A binder for this site on a CHAP domain-containing protein from Actinomycetes had to satisfy a chemically mixed surface. Tyrosine rings offered nonpolar contact, aspartates and arginines presented opposite charges, and loops exposed backbone groups that could trade water for hydrogen-bonding partners. All structures and outcomes described here were model predictions, and none came from an experiment.

Target sequence: MATASEVLRIAAGEIGYSRWTDPQPGTKYGRWYAQSHGSYYGASGVPFCAMFVSWVMSRAGQAFPGLPAAYVPYVLSAGRSRAVSTRSARPGDIVIFNWDGGVVDHIGFIEANHGSYIQTIEGNTNNGRVARRTRAWNTIAAILRPAYSGGATSSGGGTASSGGTGRLT

Starting binder, a 72-residue minibinder: QSIYEQLKEPILIKMLLARQQVKNELHDRLEDLEALGGGDDGNPEVREIKRDIRMLRDQIAKIRAVIRRLRA

In silico complex, binder last:
Amino acid sequence: MATASEVLRIAAGEIGYSRWTDPQPGTKYGRWYAQSHGSYYGASGVPFCAMFVSWVMSRAGQAFPGLPAAYVPYVLSAGRSRAVSTRSARPGDIVIFNWDGGVVDHIGFIEANHGSYIQTIEGNTNNGRVARRTRAWNTIAAILRPAYSGGATSSGGGTASSGGTGRLT
Amino acid sequence: QSIYEQLKEPILIKMLLARQQVKNELHDRLEDLEALGGGDDGNPEVREIKRDIRMLRDQIAKIRAVIRRLRA
């Protein structure tokens, strides 16, 4: 069992990864996932946001229902019992996004709750990168809380910098 | 029934993930346009992107529904 701070440190350590500068086919997270789930996941073009979250949780040794997974709607359905109020989001929570009201689209980690917006660490964002993002509340479909040891801290040491590009979400 | 009903689950998963990737790329492009000040519906590219995202959303929902029935 890990702490929220450990998970966020592992996730933040991946910031700057780009699928476009990865020298191998696919992504490092897809190739990792493919080892136990089939070679398709290591191919070019496979979205890696859920596999990134899975990779971070596996690296930290933190279990979560339905992880490892490659498909965001499955994480939501498998993790329903861990859902918390979206406005109560705190560092280390898993955030699930819905851009348009349909099937949920995207996933990441909450790094900080700033009250009027949240800061995240996400894979497959900012043109195929692992990056920090600033996200509005209206893009969030669910917040899922892993069973961390000692609980997530409100004073966790995420950086204050945003993803820096004025994103829609 | 939809055209997806004739397909095996591994093929459906590949189609689902490919569509999700295109949808995410279009969302990223929409965000880039917003950052440049051209993100409103007066921009023809924004309208086209939003139409394509809606189409992909609907296709993803149909493919997902078929996969769920096959697993039931």

The binder met the target with two helices. On the first, Lys14, Leu16, Leu17 and Gln21 lay against the target's Tyr40, Tyr41, Pro47 and Tyr71. Further along, the binder's Gln20, Lys23 and His27 faced target Trp99, Asp100 and Asp105, and its Glu31 faced target Arg133 and Arg135. The second helix ran past the target loop from Asp100 to Val103. Each candidate carried a mutation in the binder and was compared with the current lead, initially the starting design.

Glu31→Leu, on the first helix, gave a poorer predicted binder. The glutamate had formed salt bridges with target Arg133 and Arg135, whereas the leucine candidate could not be placed on the target with confidence. A hydrocarbon side chain cannot pair with arginine's positive charge, which probably accounted for the decline.

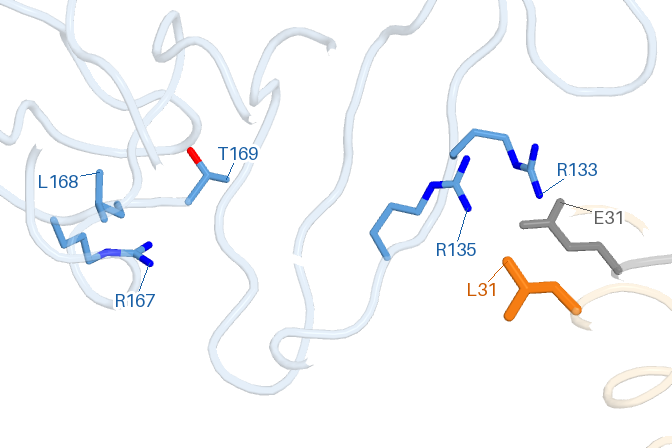
Glu31→Leu near target Arg133 and Arg135, with the old side chain in gray, the new one in orange and target residues in blue. Each close-up shows one of several predicted models, with close polar atoms joined by dashes; the text goes by what most predictions agree on, which may be fewer bonds.

With Glu31→Asp, predicted affinity decreased. Aspartate retained the negative charge, but no reliable bound arrangement emerged. Because it is a methylene shorter than glutamate, the result suggested that the carboxylate also needed enough reach to meet the target's arginines.

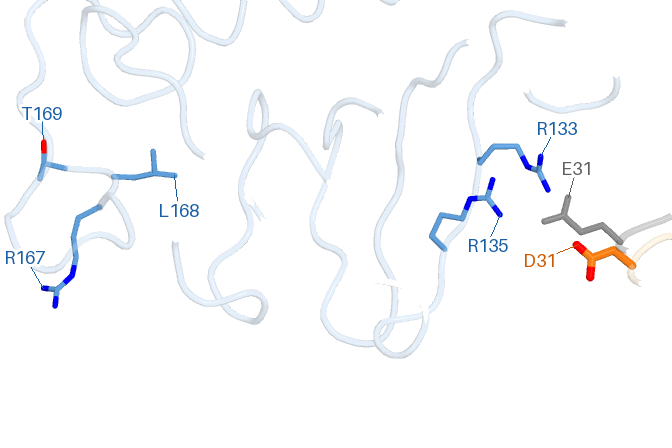
Close-up of Glu31→Asp with target Arg133 and Arg135.

Ala61→Asn, on the second helix, was predicted to boost binding greatly, and this candidate became the current lead. Both side chains only grazed target Val103, so local contacts did not explain the gain. The binder shifted, however: its Asp28 gained a hydrogen bond to target Thr125 and contact with Arg133, and its Lys23 settled against target Asp105. Binder Arg57 and Ile60 lost contact with target Gly102 and Val103, respectively. The benefit may have come from this reseating.

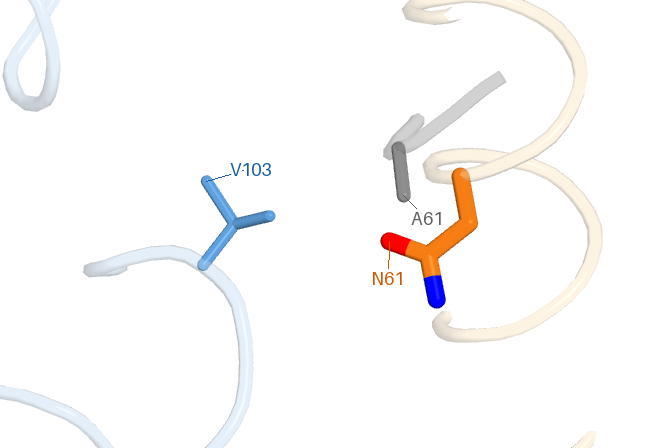
Ala61→Asn beside target Val103.

Asp28→Ser, on the first helix, produced a far poorer predicted binder. The aspartate had hydrogen-bonded to target Thr125 and formed salt bridges with Arg133 and Arg135. With serine, the binder's placement became uncertain. A short, neutral hydroxyl was probably no substitute for a carboxylate beside these basic residues.

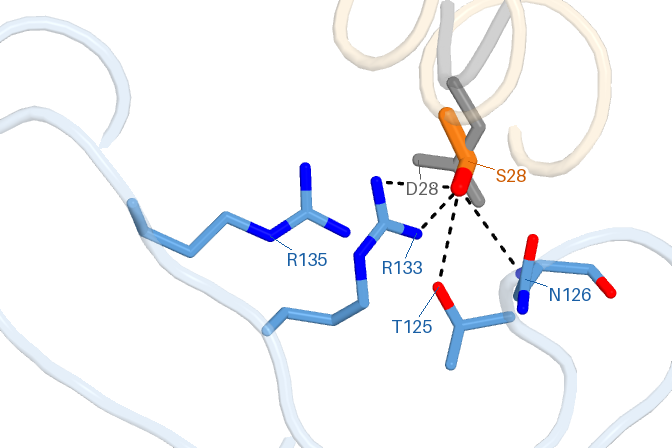
Asp28→Ser with target Thr125, Asn126, Arg133 and Arg135.

Arg71→Trp, at the end of the binder's second helix, was predicted to diminish binding. The arginine had scarcely reached target Leu168, while the indole rested against both Arg167 and Leu168 in the target's C-terminal tail. Elsewhere, binder Asp28 lost its packing against target Arg133. Extra contact with a possibly flexible tail appeared to be worth little.

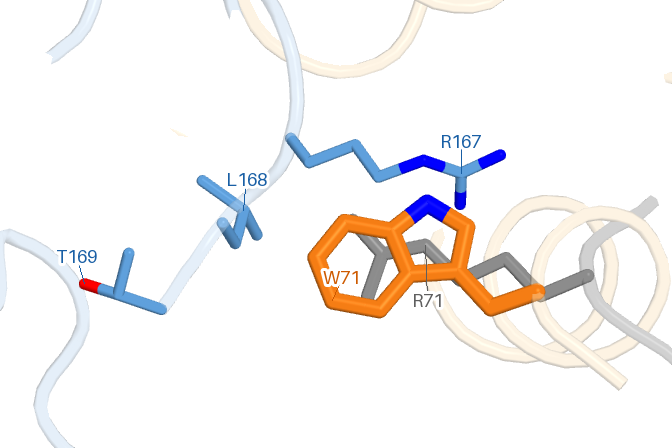
Arg71→Trp alongside target Arg167, Leu168 and Thr169.

Predicted affinity decreased sharply with Asn24→Ser, in the middle of the first helix. The asparagine had hydrogen-bonded to target Trp99 and to the backbone of Asp105, and the serine candidate yielded no dependable complex. An amide can donate and accept hydrogen bonds through separate atoms, and the shorter serine probably could not span the same partners.

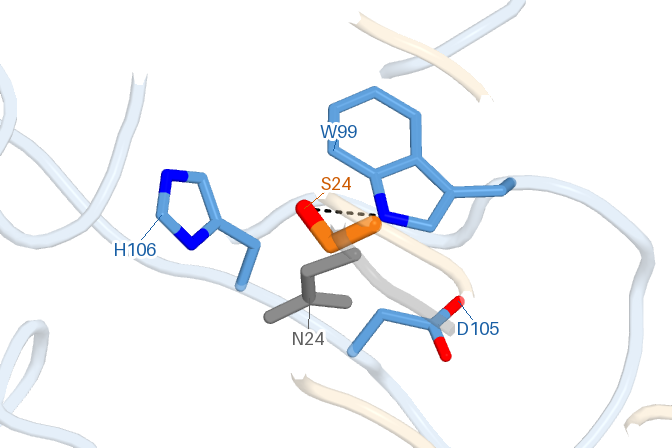
Close-up of Asn24→Ser with target Trp99, Asp105 and His106.

Gln20→Met, a turn earlier on that helix, gave a much poorer predicted binder. Glutamine had hydrogen-bonded to both the side chain and the backbone of target Asp105, whereas methionine merely lay against Asp105 and Tyr71. Binder Asp28 also lost its hold on target Thr125 and Arg133. New contacts from binder His27 and Ile60 did not compensate, possibly because a nonpolar group now covered the target's aspartate.

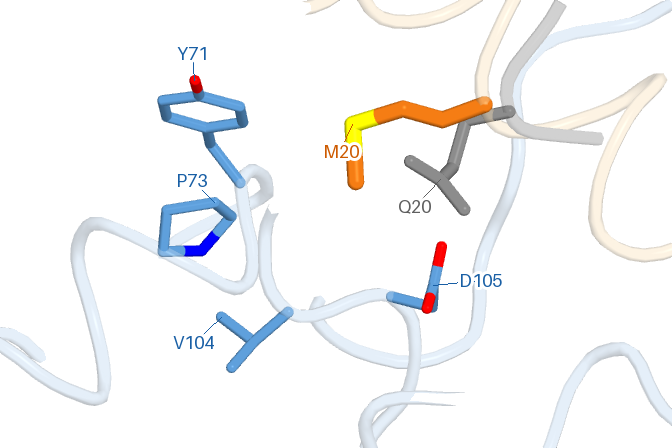
Gln20→Met among target Tyr71, Pro73, Val104 and Asp105.

Asp28→Val was predicted to diminish binding severely. The aspartate's links to target Thr125, Arg133 and Arg135 gave way to a complex that could not be confidently modelled. Valine is nonpolar and, being β-branched, fits helices less readily than leucine. The feature it shared with serine, the missing carboxylate, was the simpler explanation.

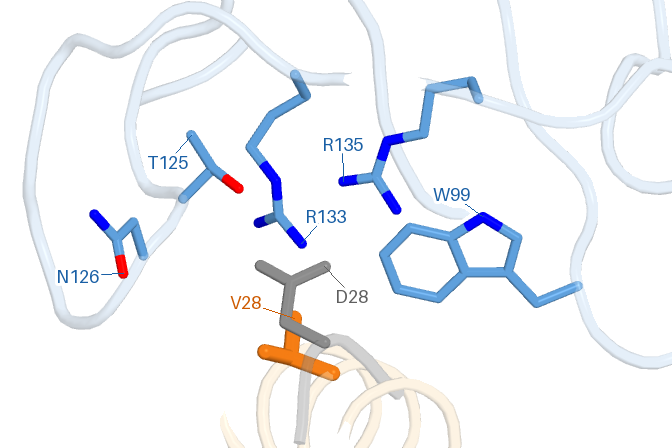
Asp28→Val with target Trp99, Thr125, Asn126, Arg133 and Arg135.

When Glu31→Gln was introduced, predicted affinity decreased. Glutamine hydrogen-bonded to target Arg135 but could not reproduce the salt bridges with Arg133 and Arg135, and binder Asp28 no longer packed against Arg133. Aspartate had kept the charge and glutamine the length, so position 31 appeared to need both.

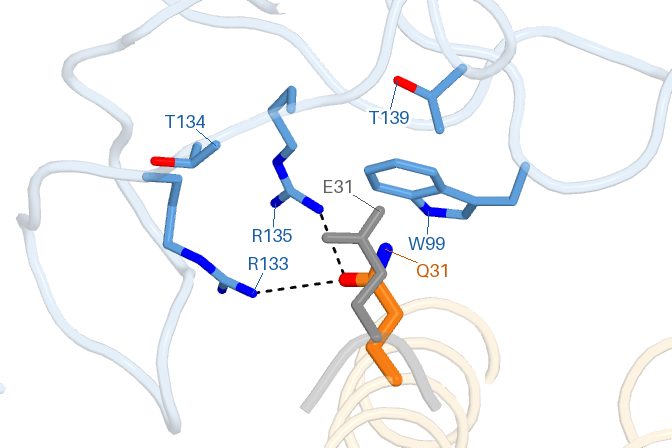
Close-up of Glu31→Gln with target Trp99, Arg133 and Arg135.

Asp28→Glu made a far better predicted binder, which took over as the current lead while retaining Asn61. The aspartate had engaged target Thr125, Arg133 and Arg135. The glutamate instead lay along Thr125 and hydrogen-bonded to the backbone of target Asn126 and Asn127. Its extra methylene probably brought the carboxylate within reach of the loop's NH groups, which suit a charged acceptor. Elsewhere, the binder gained hydrogen bonds from the Lys14 backbone to target Tyr40 and from His27 to target Asp100, while losing that between its Asn24 and target Trp99.

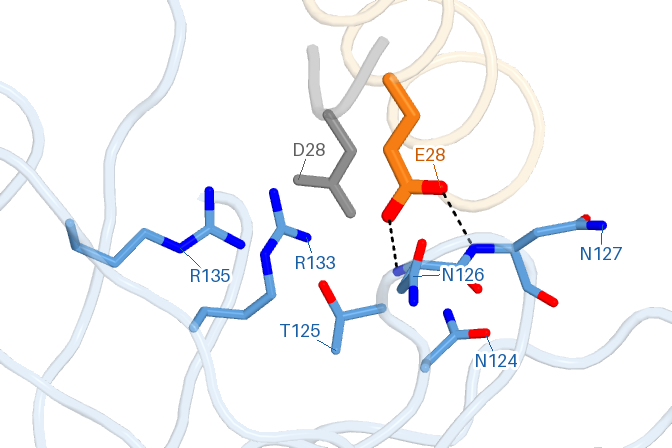
Asp28→Glu beside target Asn124 to Asn127, Arg133 and Arg135.

Lys14→Glu, early in the first helix, left predicted affinity about the same, and the current lead was kept. Despite their opposite charges, both residues rested on target Tyr40 and hydrogen-bonded to it through their backbone, suggesting that the charge mattered little. Other contacts were exchanged: binder Glu9 and Ile13 reached target Tyr74, while binder Gln20 lost its hydrogen bond to target Asp105.

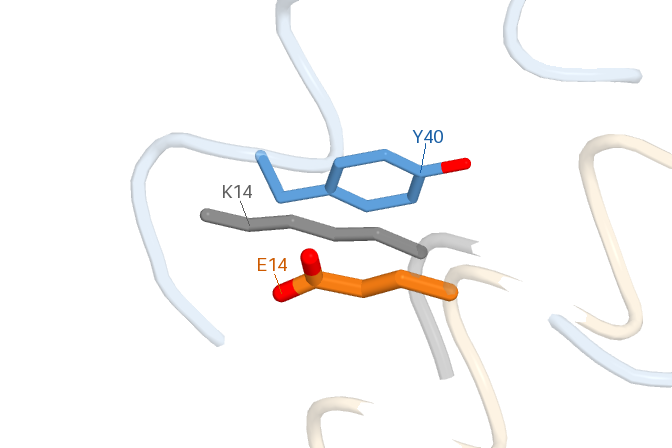
Lys14→Glu next to target Tyr40.

Lys14→Phe was neither a better nor a poorer predicted binder. The ring packed against target Tyr40, but the backbone hydrogen bond disappeared and the binder moved. Its Arg19 and Gln20 found hydrogen bonds to target Tyr71 and the Val72 backbone, respectively, while its bonds from Gln20 to target Asp105 and from His27 to target Asp100 were lost. Position 14 seemed to accept quite different side chains.

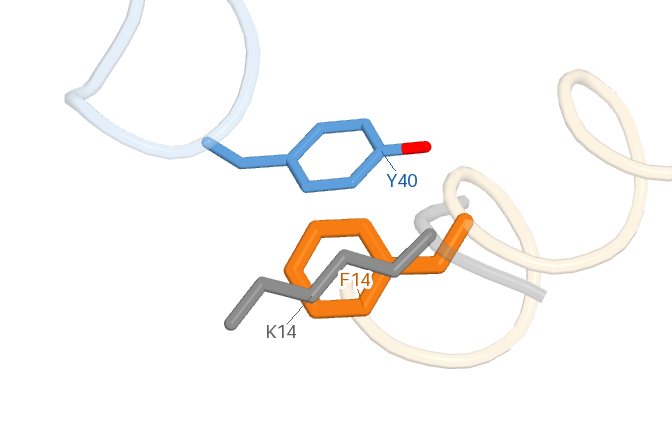
Close-up of Lys14→Phe with target Tyr40.

The neighboring mutation Ile13→Leu had no appreciable effect on predicted binding and was not carried forward. Isoleucine had only brushed target Tyr41, whereas leucine fitted against Tyr71 and Tyr74. That gain may have been offset by the packing lost between binder Leu17, Glu28 and Arg64 and target Tyr40, Thr125 and Tyr71, respectively.

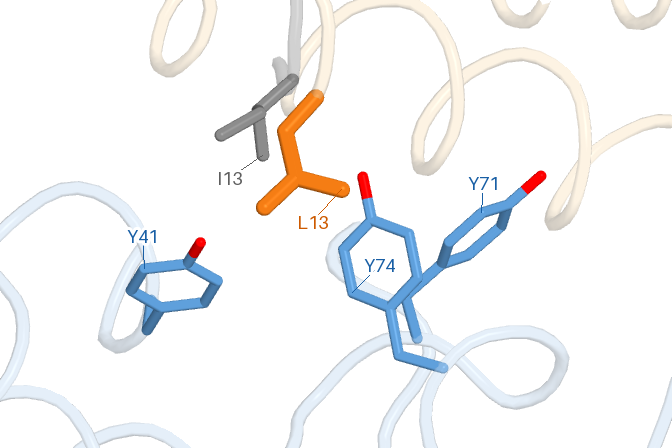
Ile13→Leu among target Tyr41, Tyr71 and Tyr74.

For Gln20→Tyr, predicted affinity decreased. The glutamine's hydrogen bond to target Asp105 was replaced by ring contacts with Tyr71 and Val103, and binder Arg64 lost its contact with target Tyr71. As with methionine, packing seemed an inadequate replacement for a polar amide. The Asp105 bond was unlikely to be the whole reason, since both Lys14 candidates had lost it without a net penalty.

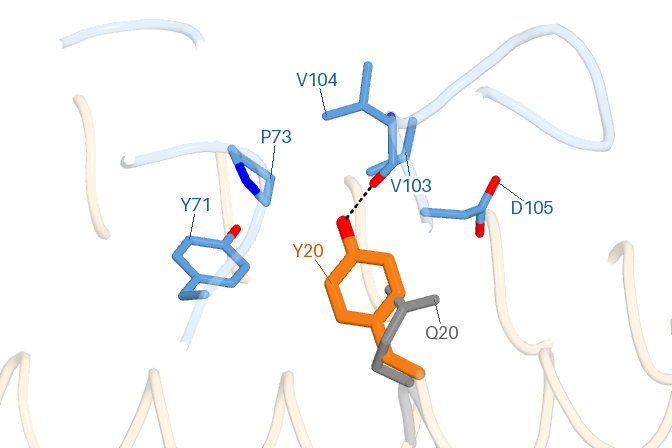
Gln20→Tyr with target Tyr71, Pro73, Val103, Val104 and Asp105.

Glu28→Gln was predicted to diminish binding greatly. The glutamate had packed on target Thr125 and bonded to the backbone of Asn126 and Asn127, but the glutamine candidate had no well-defined position on the target. Glutamine has nearly the same shape, yet it is neutral and replaces an accepting oxygen with a donating NH2. Together with serine and valine, it pointed to a requirement for the carboxylate itself.

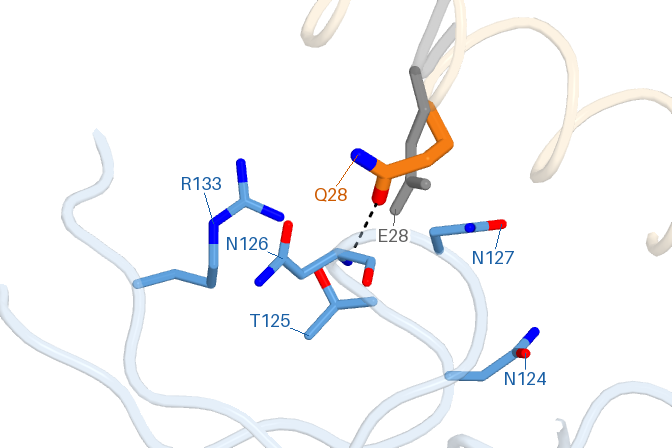
Close-up of Glu28→Gln with target Asn124 to Asn127 and Arg133.

Glu25→Asn, on the first helix, resulted in a much poorer predicted binder. Neither residue made a persistent contact with the target. Binder Gln20 lost its hydrogen bond to target Asp105 and binder Ile53 gained contact with target Asp100, but these changes did not explain so large a decline. Asparagine's lower helix propensity or the loss of negative charge may have contributed.

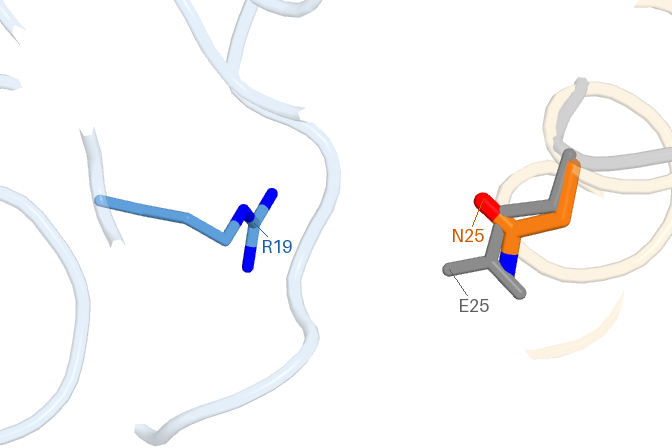
Glu25→Asn shown with target Arg19.

Predicted affinity decreased steeply for Leu17→Asn, also on the first helix. The leucine had nestled among target Tyr40, Tyr41, Pro47 and Tyr71, and with asparagine no trustworthy bound structure was obtained. These rings form a largely nonpolar pocket, where an amide would probably shed water without finding adequate hydrogen-bonding partners.

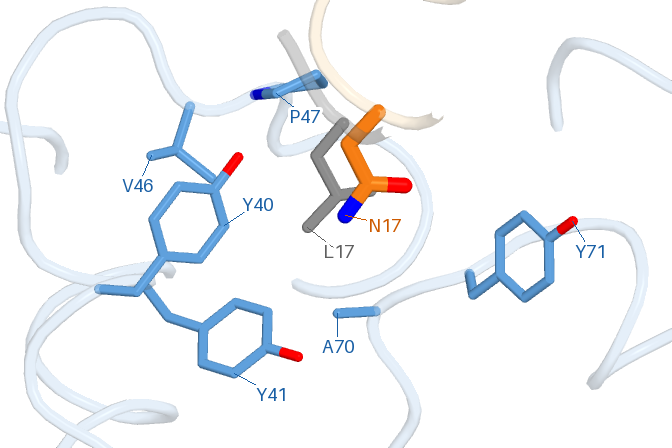
Leu17→Asn among target Tyr40, Tyr41, Val46, Pro47, Ala70 and Tyr71.

Arg57→Asn, on the second helix, left predicted binding essentially unchanged and was not retained. The arginine had lain against target Asp100, forming a salt bridge and a hydrogen bond to its backbone. Asparagine still hydrogen-bonded to Asp100, while other contacts were redistributed, with losses at target Tyr40 and Tyr71 and gains at Ala70, Tyr74 and Asp105. A neutral donor apparently sufficed here.

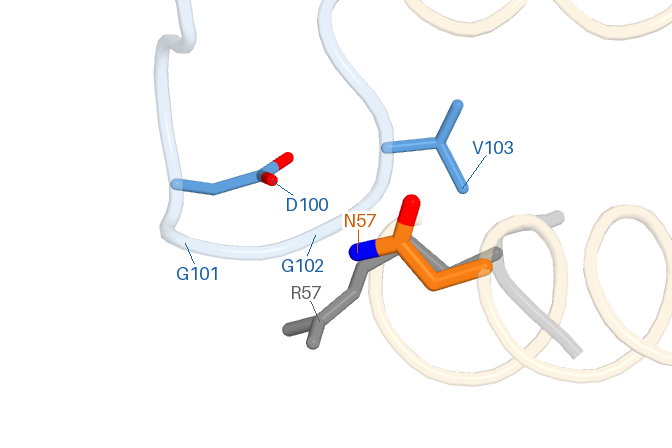
Arg57→Asn beside the target loop from Asp100 to Val103.

The best design overall carried Asp28→Glu + Ala61→Asn. It was a far better predicted binder than the starting design, and its interface was modelled with confidence.

Final binder: QSIYEQLKEPILIKMLLARQQVKNELHERLEDLEALGGGDDGNPEVREIKRDIRMLRDQINKIRAVIRRLRA

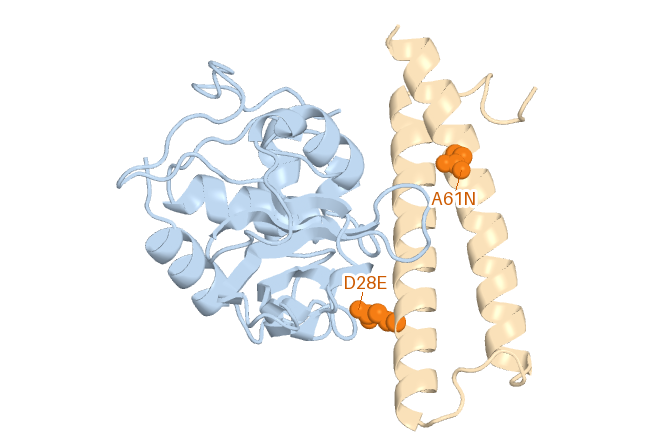
The final complex, with the target in pale blue, the binder in pale orange and the side chains that differ from the start as orange spheres.

The predictions favored an interface carried mainly by the binder's first helix. They called for a hydrophobic side chain such as Leu17 in the pocket formed by target Tyr40, Tyr41, Pro47 and Tyr71, and for the amides of binder Gln20 and Asn24 near target Asp105. They also favored long acidic side chains, with binder Glu28 reaching the backbone of target Asn126 and Asn127 and binder Glu31 pairing with target Arg133. Binder Asn61 and Glu25 were preferred over the alternatives tested, for reasons that direct contacts left unclear. Binder Lys23 and His27 engaged the target's Asp100 and Asp105 region but were never varied, and binder positions 13, 14 and 57 tolerated the substitutions tried.

The changes to avoid, according to the predictions, were neutralizing or shortening the acids at binder positions 28 and 31, putting a polar residue at 17, shrinking the amide at 24, and trading the amide at 20 for hydrophobic or aromatic bulk. A large ring against the target's tail was also disfavored. Across these candidates, predicted affinity depended more on matching charge, reach and polarity than on adding contact.